Fitting a nanobody to an OmpA-like domain

The nanobody covers a patch of strands and loops where the ends of the target chain lie side by side. The target is an OmpA-like domain-containing protein from a Deltaproteobacteria bacterium. All structures and outcomes here come from computational prediction of the interface, not from measurement.

Target sequence: MVAPVSIYFDFDSSTISDEGRSKLQSFYEAARRSDLPVRIEGNCDERGTAEYNLALGQRRADAAKKYLVNLGMDGSRIRTVSNGKEKPRGQGHDEDGWRENRRDDVQPEG

Starting nanobody: DVQLVESGGGLVQPGGSLRLSCAASESISNVFFLAWYRQGPGEQRELVAVIFSGGRTDYADSVKGRFTISRDNAKNMVYLLMSNLRPEDTAVYYCNRDGEGPWGQGTQVTVSS

Predicted complex (target, then binder):
Amino acid sequence: MVAPVSIYFDFDSSTISDEGRSKLQSFYEAARRSDLPVRIEGNCDERGTAEYNLALGQRRADAAKKYLVNLGMDGSRIRTVSNGKEKPRGQGHDEDGWRENRRDDVQPEG
Amino acid sequence: DVQLVESGGGLVQPGGSLRLSCAASESISNVFFLAWYRQGPGEQRELVAVIFSGGRTDYADSVKGRFTISRDNAKNMVYLLMSNLRPEDTAVYYCNRDGEGPWGQGTQVTVSS
């Protein structure tokens, strides 16, 4: 069973942190023994336009995909989707809420 | 903060069944996944079953075919139906969202003859 993971980003960034890379490496090690597809959903906090955040979410998802491919995963297994700011996890209008929303959600998809 | 309260554990004989419940204090419809974990005596907490926001489920090999995770978003409930229980299923069972804290107190399941 491959556990899903979330990785988090700084404001307006799609750069994967050290913690994010560690989580993706652990995901890869579990997932490389499987032929299941992988889904990556990119997400943003509420600040900025819907269009800007749709693009930022896509960049975040694509960055995680690129990292998994660099580790050795076949890119054809990986689908990326952006939710922009439209599926918030954190509800507060402050850094605590926004930090929860600046994320990729990575899961095996069967 | 979201609070998750597990219930439904107990003592059962091998081959028996239990249904665990998990009540959430907030809406669960926006979460990435909901999951049941378990921790046996002297063991690390392990992922047992997961249900994603779209309804897809997955299970640890040790419980596949015997356990069923489900959710009721309107009631903010997560369930784990456990059947054909074995002594190795003895553990404290925890419900969690997104694999991240906070963790509840759990509910004890003991499978013994």
């Amino acid at each position: 069973m491959v556990a899903p993971v979330s990785i988090y980003f700084d404001f307006d960034s799609s750069t994967i942190s050290d913690e994010g890379r560690s989580k993706l490496q652990s995901f890869y090690e579990a997932a490389r023994r499987s032929d299941l597809p992988v889904r990556i959903e990119g997400n943003c906090d509420e600040r900025g336009t819907a269009e800007y955040n749709l693009a930022l979410g896509q960049r975040r998802a694509d960055a995680a995909k690129k990292y998994l491919v660099n580790l050795g995963m076949d890119g054809s297994r990986i689908r990326t989707v952006s939710n922009g700011k439209e599926k918030p996890r954190g509800q507060g209008h402050d850094e605590d809420g926004w930090r929860e929303n600046r994320r990729d959600d990575v899961q095996p998809e069967g | 903060d979201v609070q998750l309260v597990e219930s439904g554990g107990g003592l059962v004989q091998p081959g028996g069944s239990l249904r665990l419940s998990c009540a959430a204090s907030e809406s669960i419809s926006n979460v990435f996944f909901l999951a049941w974990y378990r921790q046996g005596p002297g063991e690390q907490r392990e992922l047992v079953a997961v249900i994603f926001s779209g309804g897809r489920t997955d299970y640890a090999d040790s419980v596949k075919g015997r356990f069923t995770i489900s959710r009721d978003n309107a009631k903010n409930m997560v369930y784990l139906l456990m059947s054909n229980l074995r002594p190795e299923d003895t553990a404290v069972y925890y419900c969690n969202r997104d694999g991240e804290g906070p963790w509840g107190q759990g509910t004890q399941v003991t499978v013994s003859s």

Numbering is sequential along each chain, with no antibody scheme. Initially, binder F32 and F33 in CDR1 and F52 in CDR2 gather around target P4, while binder L47, V50 and D58 cover target M1. Each candidate is made from the running best, at first the starting nanobody, and compared with it.

Q: What does the replacement V50→A in CDR2 do?

A: It comes out far behind in the prediction. Binder V50 rests against target M1, and with alanine no reliable binding arrangement emerges. The smaller side chain probably leaves too little hydrophobic surface for the methionine.

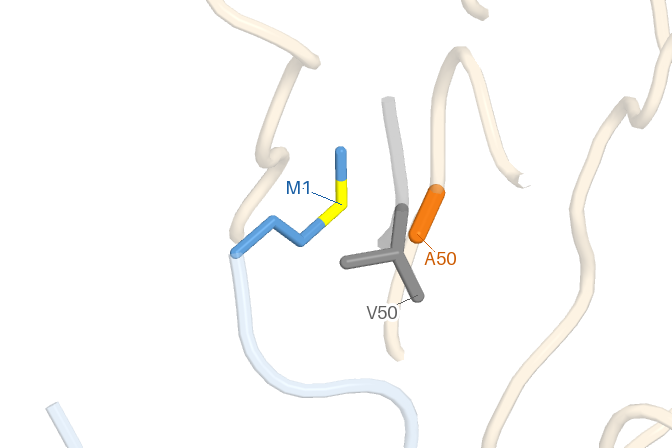
V50→A beside target M1, with the old side chain gray, the new one orange and target residues blue. Each close-up shows one of several predicted models, with close polar atoms joined by dashes; the description keeps to bonds found in a majority of the models.

Q: How does F33→N/Y59→R/R97→T, spanning all three CDRs, fare?

A: The prediction is about level, so the candidate is not kept. Binder N33 meets target P4 as phenylalanine does, position 59 stays peripheral, and T97 removes a positive charge near target R89. However, the binder shifts, and its F32 leaves target P4, D105 and Q107. Gains and losses may cancel.

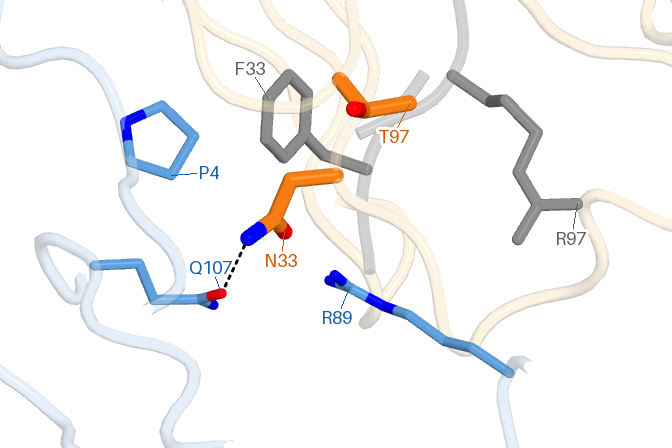
F33→N/R97→T with target P4, R89 and Q107.

Q: What follows from R56→K in CDR2?

A: The modelled interface deteriorates sharply. Binder R56 hydrogen-bonds to target Q107 and the P108 backbone and lies against E109, whereas the lysine candidate cannot be placed with confidence. Positive charge alone seems insufficient, perhaps because lysine lacks arginine's reach and spread of hydrogen-bond donors.

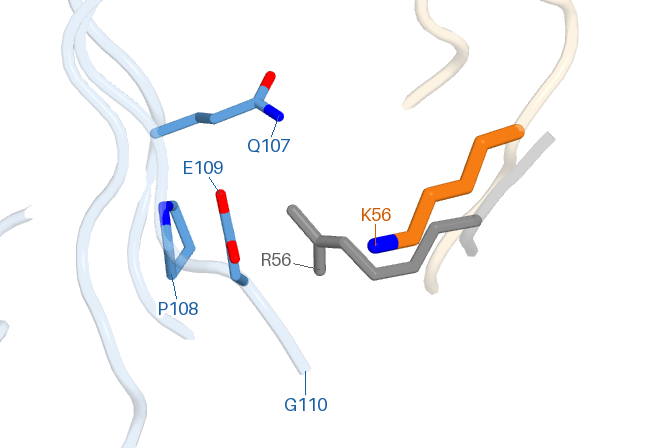
R56→K with target Q107, P108, E109 and G110.

Q: What happens with V50→Y?

A: It is computed to be strongly unfavorable. Valine's contact with target M1 gives way to an uncertain complex, possibly because the ring crowds the site. Together with the alanine result, this suggests a space suited to a medium-sized hydrophobic side chain.

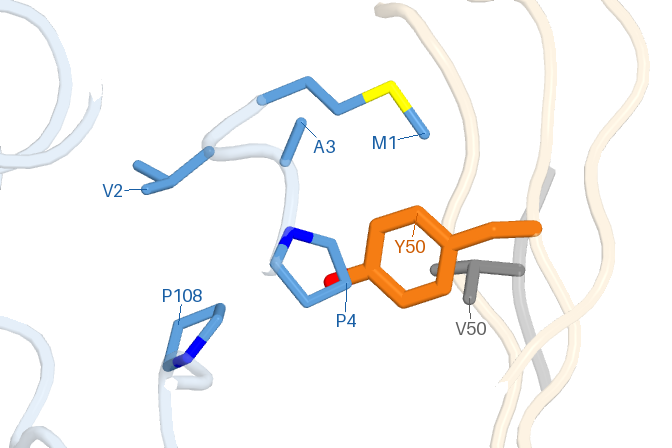
V50→Y with target M1, V2, A3, P4 and P108.

Q: How does the CDR2 pair F52→L/D58→T compare?

A: It falls far behind in the prediction, with no dependable placement. In the running best, binder F52 lies against target P4 and Q107, and binder D58 against target M1. Losing the flat ring may matter, but the replacements cannot be judged separately.

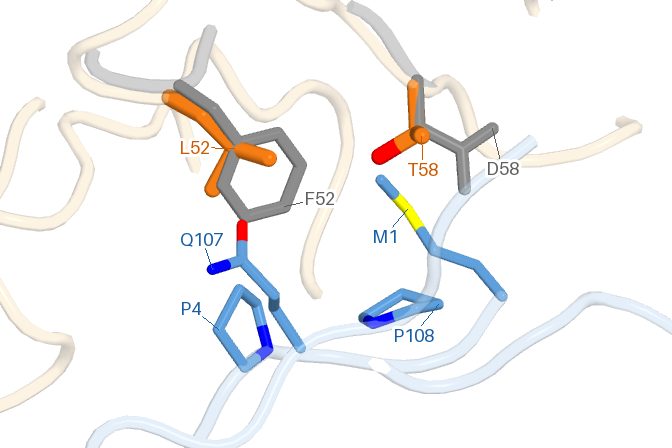
F52→L/D58→T with target M1, P4, Q107 and P108.

Q: What about F32→K/F52→Y, in CDR1 and CDR2?

A: The modelled interface improves, and this becomes the running best. Binder F32 contacts target P4, D105, V106 and Q107; lysine keeps D105 and adds a salt bridge to target E41, plausibly suiting this acidic spot. Binder Y52 preserves the ring's contacts with target P4 and Q107. Binder N30 gains a hydrogen bond to the target P88 backbone, while binder D98 loses its salt bridge to target R89. Neither replacement can take sole credit.

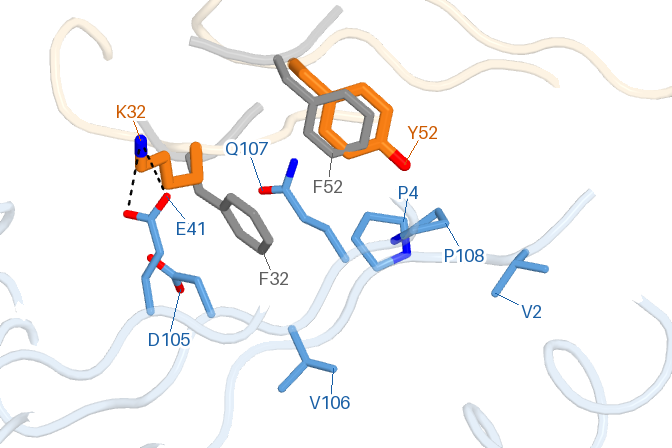
F32→K/F52→Y with target residues including P4, E41, D105 and Q107.

Q: What is the effect of K32→Y on this design?

A: It is computed to be highly unfavorable. Tyrosine hydrogen-bonds to target R39, E41 and Q107, but the salt bridge to E41 disappears, and binder F33 leaves target D105. The new contacts look reasonable and do not explain so large a drop.

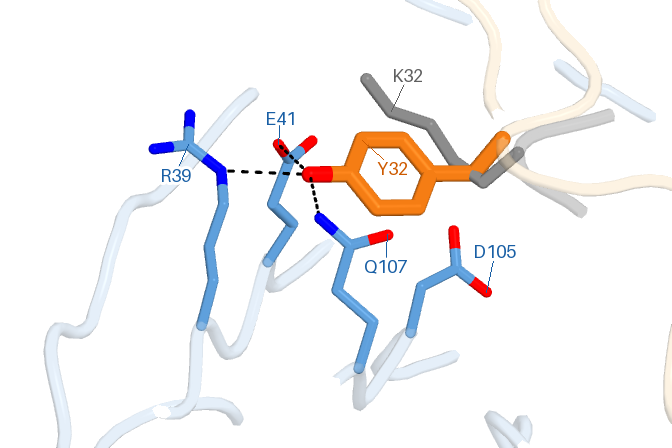
K32→Y with target R39, E41, D105 and Q107.

Q: Where does R56→Q/D58→Y in CDR2 land?

A: It comes out behind in the prediction. The binder sits differently: position 56 trades its hydrogen bond to the target P108 backbone for contact with M1, and binder position 58 moves from target M1 to A3. This fits an anchoring role for arginine, though tyrosine may contribute to the loss.

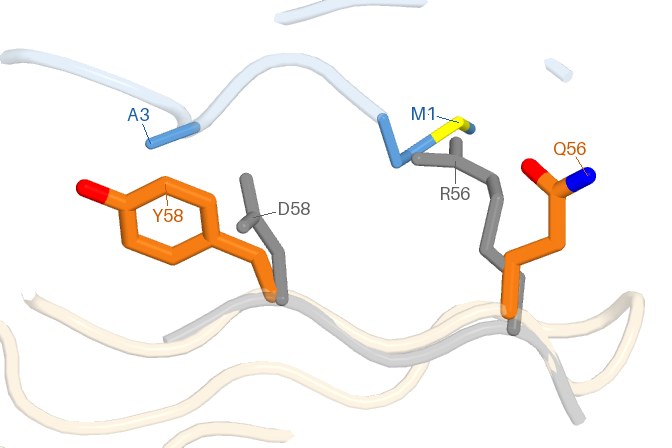
R56→Q/D58→Y with target M1 and A3, the old binder overlaid on the new arrangement.

Q: What does V31→Y in CDR1 bring?

A: The computed outcome is essentially unchanged, and valine stays. Either side chain leans on target R89, so the larger ring apparently adds little.

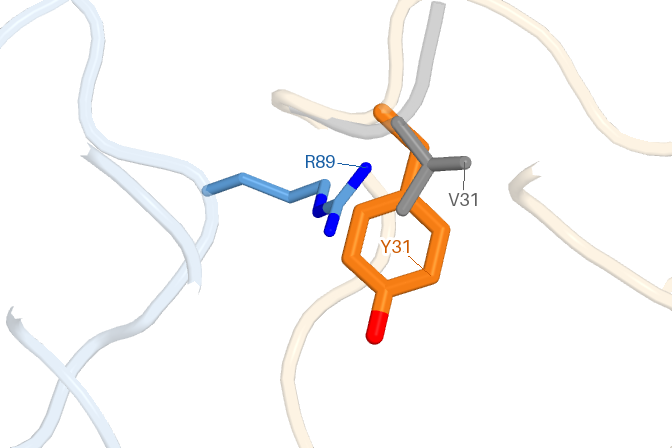
V31→Y beside target R89.

Q: How does N30→E/K32→S in CDR1 turn out?

A: It roughly ties in the prediction and is not carried forward. Binder E30 only grazes the target, losing asparagine's hydrogen bond to the target P88 backbone. At binder position 32, a hydrogen bond to target D105 replaces the salt bridge to E41, suggesting that the bridge is dispensable.

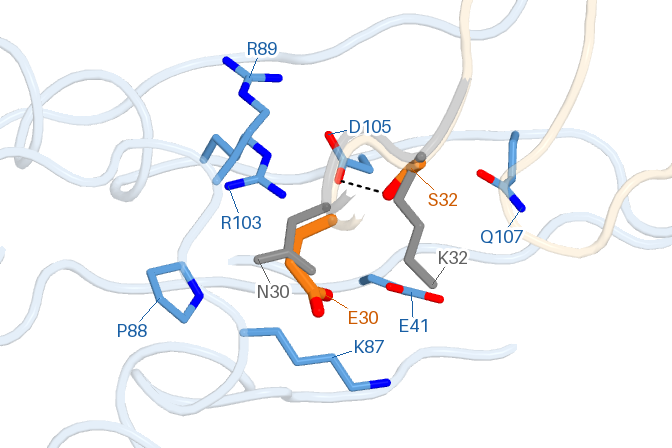
N30→E/K32→S with target residues including E41, P88, R89 and D105.

Q: And what does V31→P do?

A: It comes out ahead in the prediction and becomes the running best. Unlike valine, which touches target R89, proline has no persistent partner. The binder shifts: its S27 and S29 form backbone-to-backbone hydrogen bonds with target Q91 and R89, respectively, and its I28 settles against R89. Proline restricts backbone rotation and may shape CDR1 favorably, outweighing the lost links to target P88 and E41.

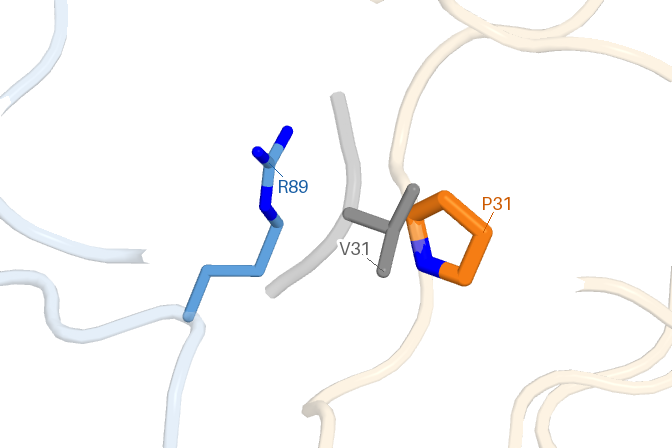
V31→P with target R89.

Q: What results from G55→L/Y59→Q in CDR2?

A: The modelled interface deteriorates greatly. Binder position 55 keeps its backbone hydrogen bond to target G110, and binder position 59 still only brushes target M1. Yet the binder moves, and its S27, I28 and S29 lose their contacts with target Q91 and R89. Replacing flexible glycine may strain the turn, although the local contacts do not show why.

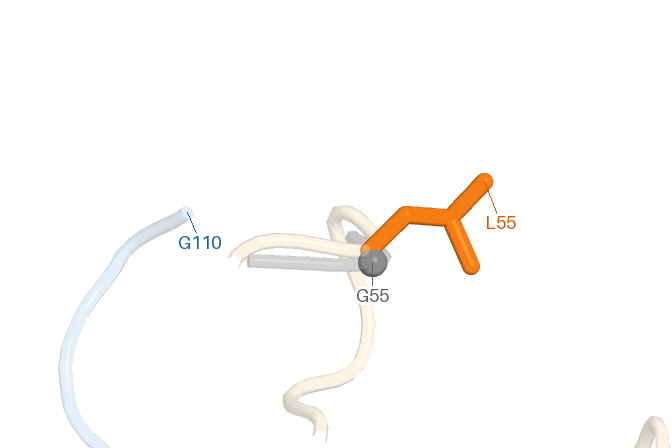
G55→L beside target G110.

Q: How does I28→L in CDR1 compare?

A: This candidate finishes far behind in the prediction. Isoleucine rests on target R89, whereas leucine finds no lasting contact, and the flanking backbone bonds to target Q91 and R89 vanish as the binder shifts. The side chains are equal in size, so their branching probably matters.

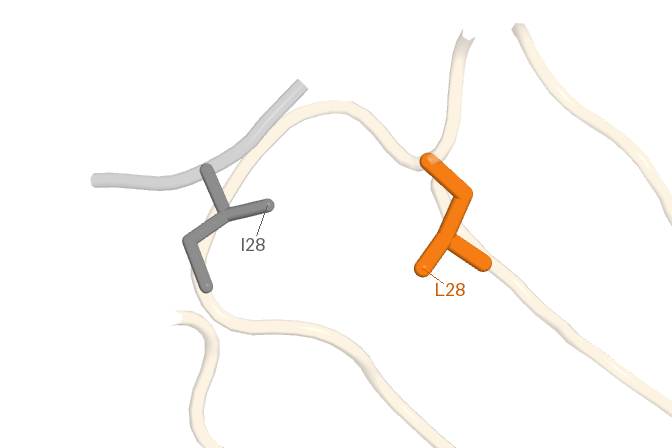
I28→L with the old binder overlaid on the new arrangement and no target residue near enough to draw.

Q: What does K32→Y do with proline now beside it?

A: It is computed to be very unfavorable. Binder K32 has no stable partner here. Tyrosine reaches target R89, but binder S27, I28 and S29 lose their hold on that loop, suggesting competition for the same surface.

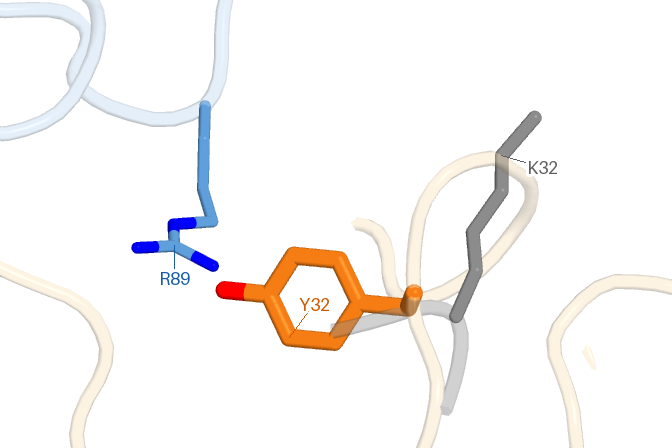
K32→Y beside target R89.

Q: How does S53→H/G54→S/E100→T, in CDR2 and CDR3, fare?

A: The modelled interface deteriorates severely. Binder position 53 keeps its backbone hydrogen bond to target Q107 but loses the side-chain one, and binder residues 54 to 56 lose their backbone pairing with target G110. Binder E100 contacts target K23 and hydrogen-bonds to target S26, whereas threonine merely skims K23. Any of these losses could contribute.

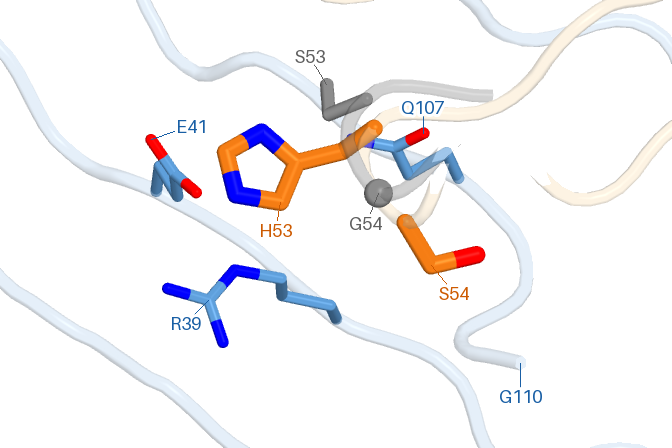
S53→H/G54→S with target R39, E41, Q107 and G110.

Q: What comes of Y52→F/E100→R?

A: The prediction puts it far behind, with no trustworthy arrangement. Phenylalanine lacks the hydroxyl through which binder Y52 bonds to the target V2 backbone, and arginine would bring positive charge near target K23. Both are plausible causes, and neither is isolated.

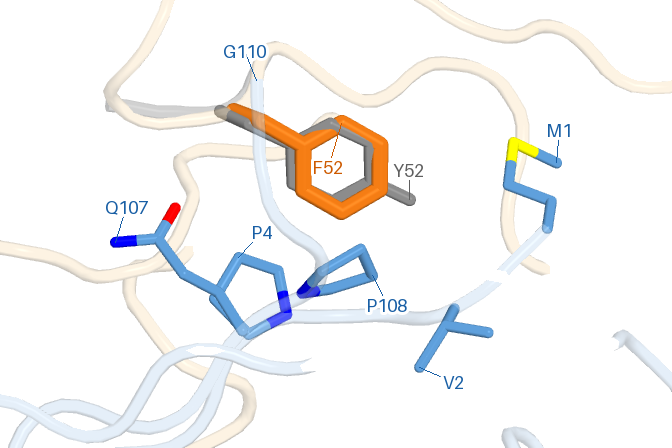
Y52→F overlaid on the earlier design's arrangement, with target residues including V2, P4 and P108.

Q: What is the outcome of N30→D/K32→Y/Y59→D, in CDR1 and CDR2?

A: It is computed to be favorable and becomes the running best. Where lysine has no steady partner, binder Y32 lies against target R89 and hydrogen-bonds to its backbone and to target E100. The binder shifts, and its P31 engages R89 as the contacts of its S27, I28 and S29 disappear. Binder position 30 remains unengaged and 59 marginal. Since K32→Y alone falls far behind, one or both aspartates appear to alter its effect, though their contacts do not reveal how.

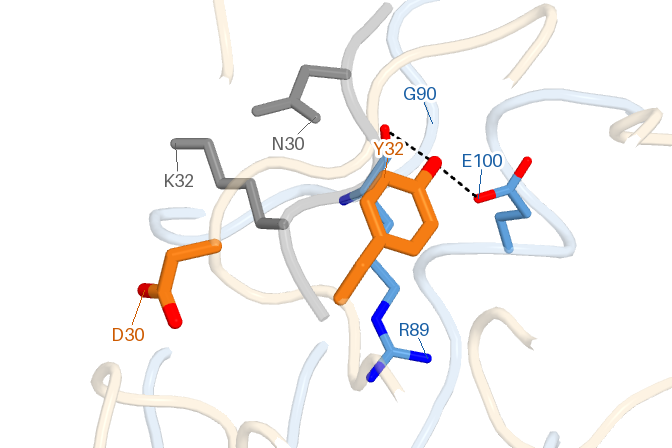
N30→D/K32→Y with target R89, G90 and E100, the old binder overlaid on the new arrangement.

This candidate is the best overall and comes out far ahead of the start in the prediction, with a confidently modelled interface. It carries N30→D/V31→P/F32→Y/F52→Y/Y59→D.

Final nanobody: DVQLVESGGGLVQPGGSLRLSCAASESISDPYFLAWYRQGPGEQRELVAVIYSGGRTDDADSVKGRFTISRDNAKNMVYLLMSNLRPEDTAVYYCNRDGEGPWGQGTQVTVSS

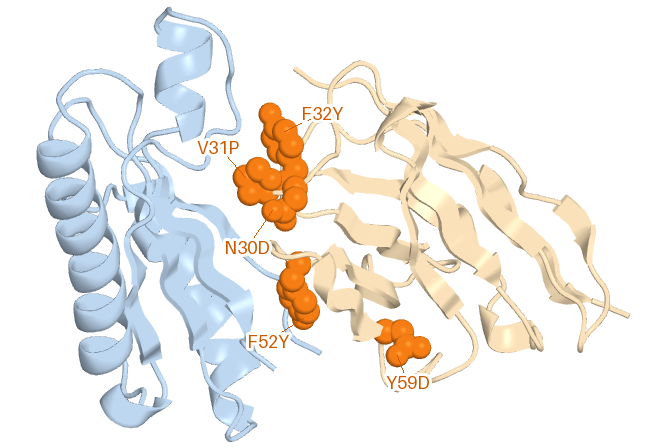
The final complex, with the target pale blue, the binder pale orange and side chains that differ from the start as orange spheres.

Against this target, the predictions favor hydrophobic cover for target M1, A3 and P4, supplied by binder F33, L47 and a medium-sized V50. They favor tyrosine at binder position 52, its ring against target P4, Q107 and P108 and its hydroxyl at the V2 backbone. Binder S53 and R56 add hydrogen bonds near the target's C-terminus. Around target R89, the preferred combination is binder P31 and Y32, accompanied by D30 and D59. Acidic binder D98 and E100 pair with target R89 and K23, respectively.

The predictions argue against alanine or tyrosine at binder position 50, lysine at 56, leucine at 28, and K32→Y on its own. Candidates that replace the glycines at 54 or 55, or binder E100, also fall behind, although each carries other replacements that may share the blame.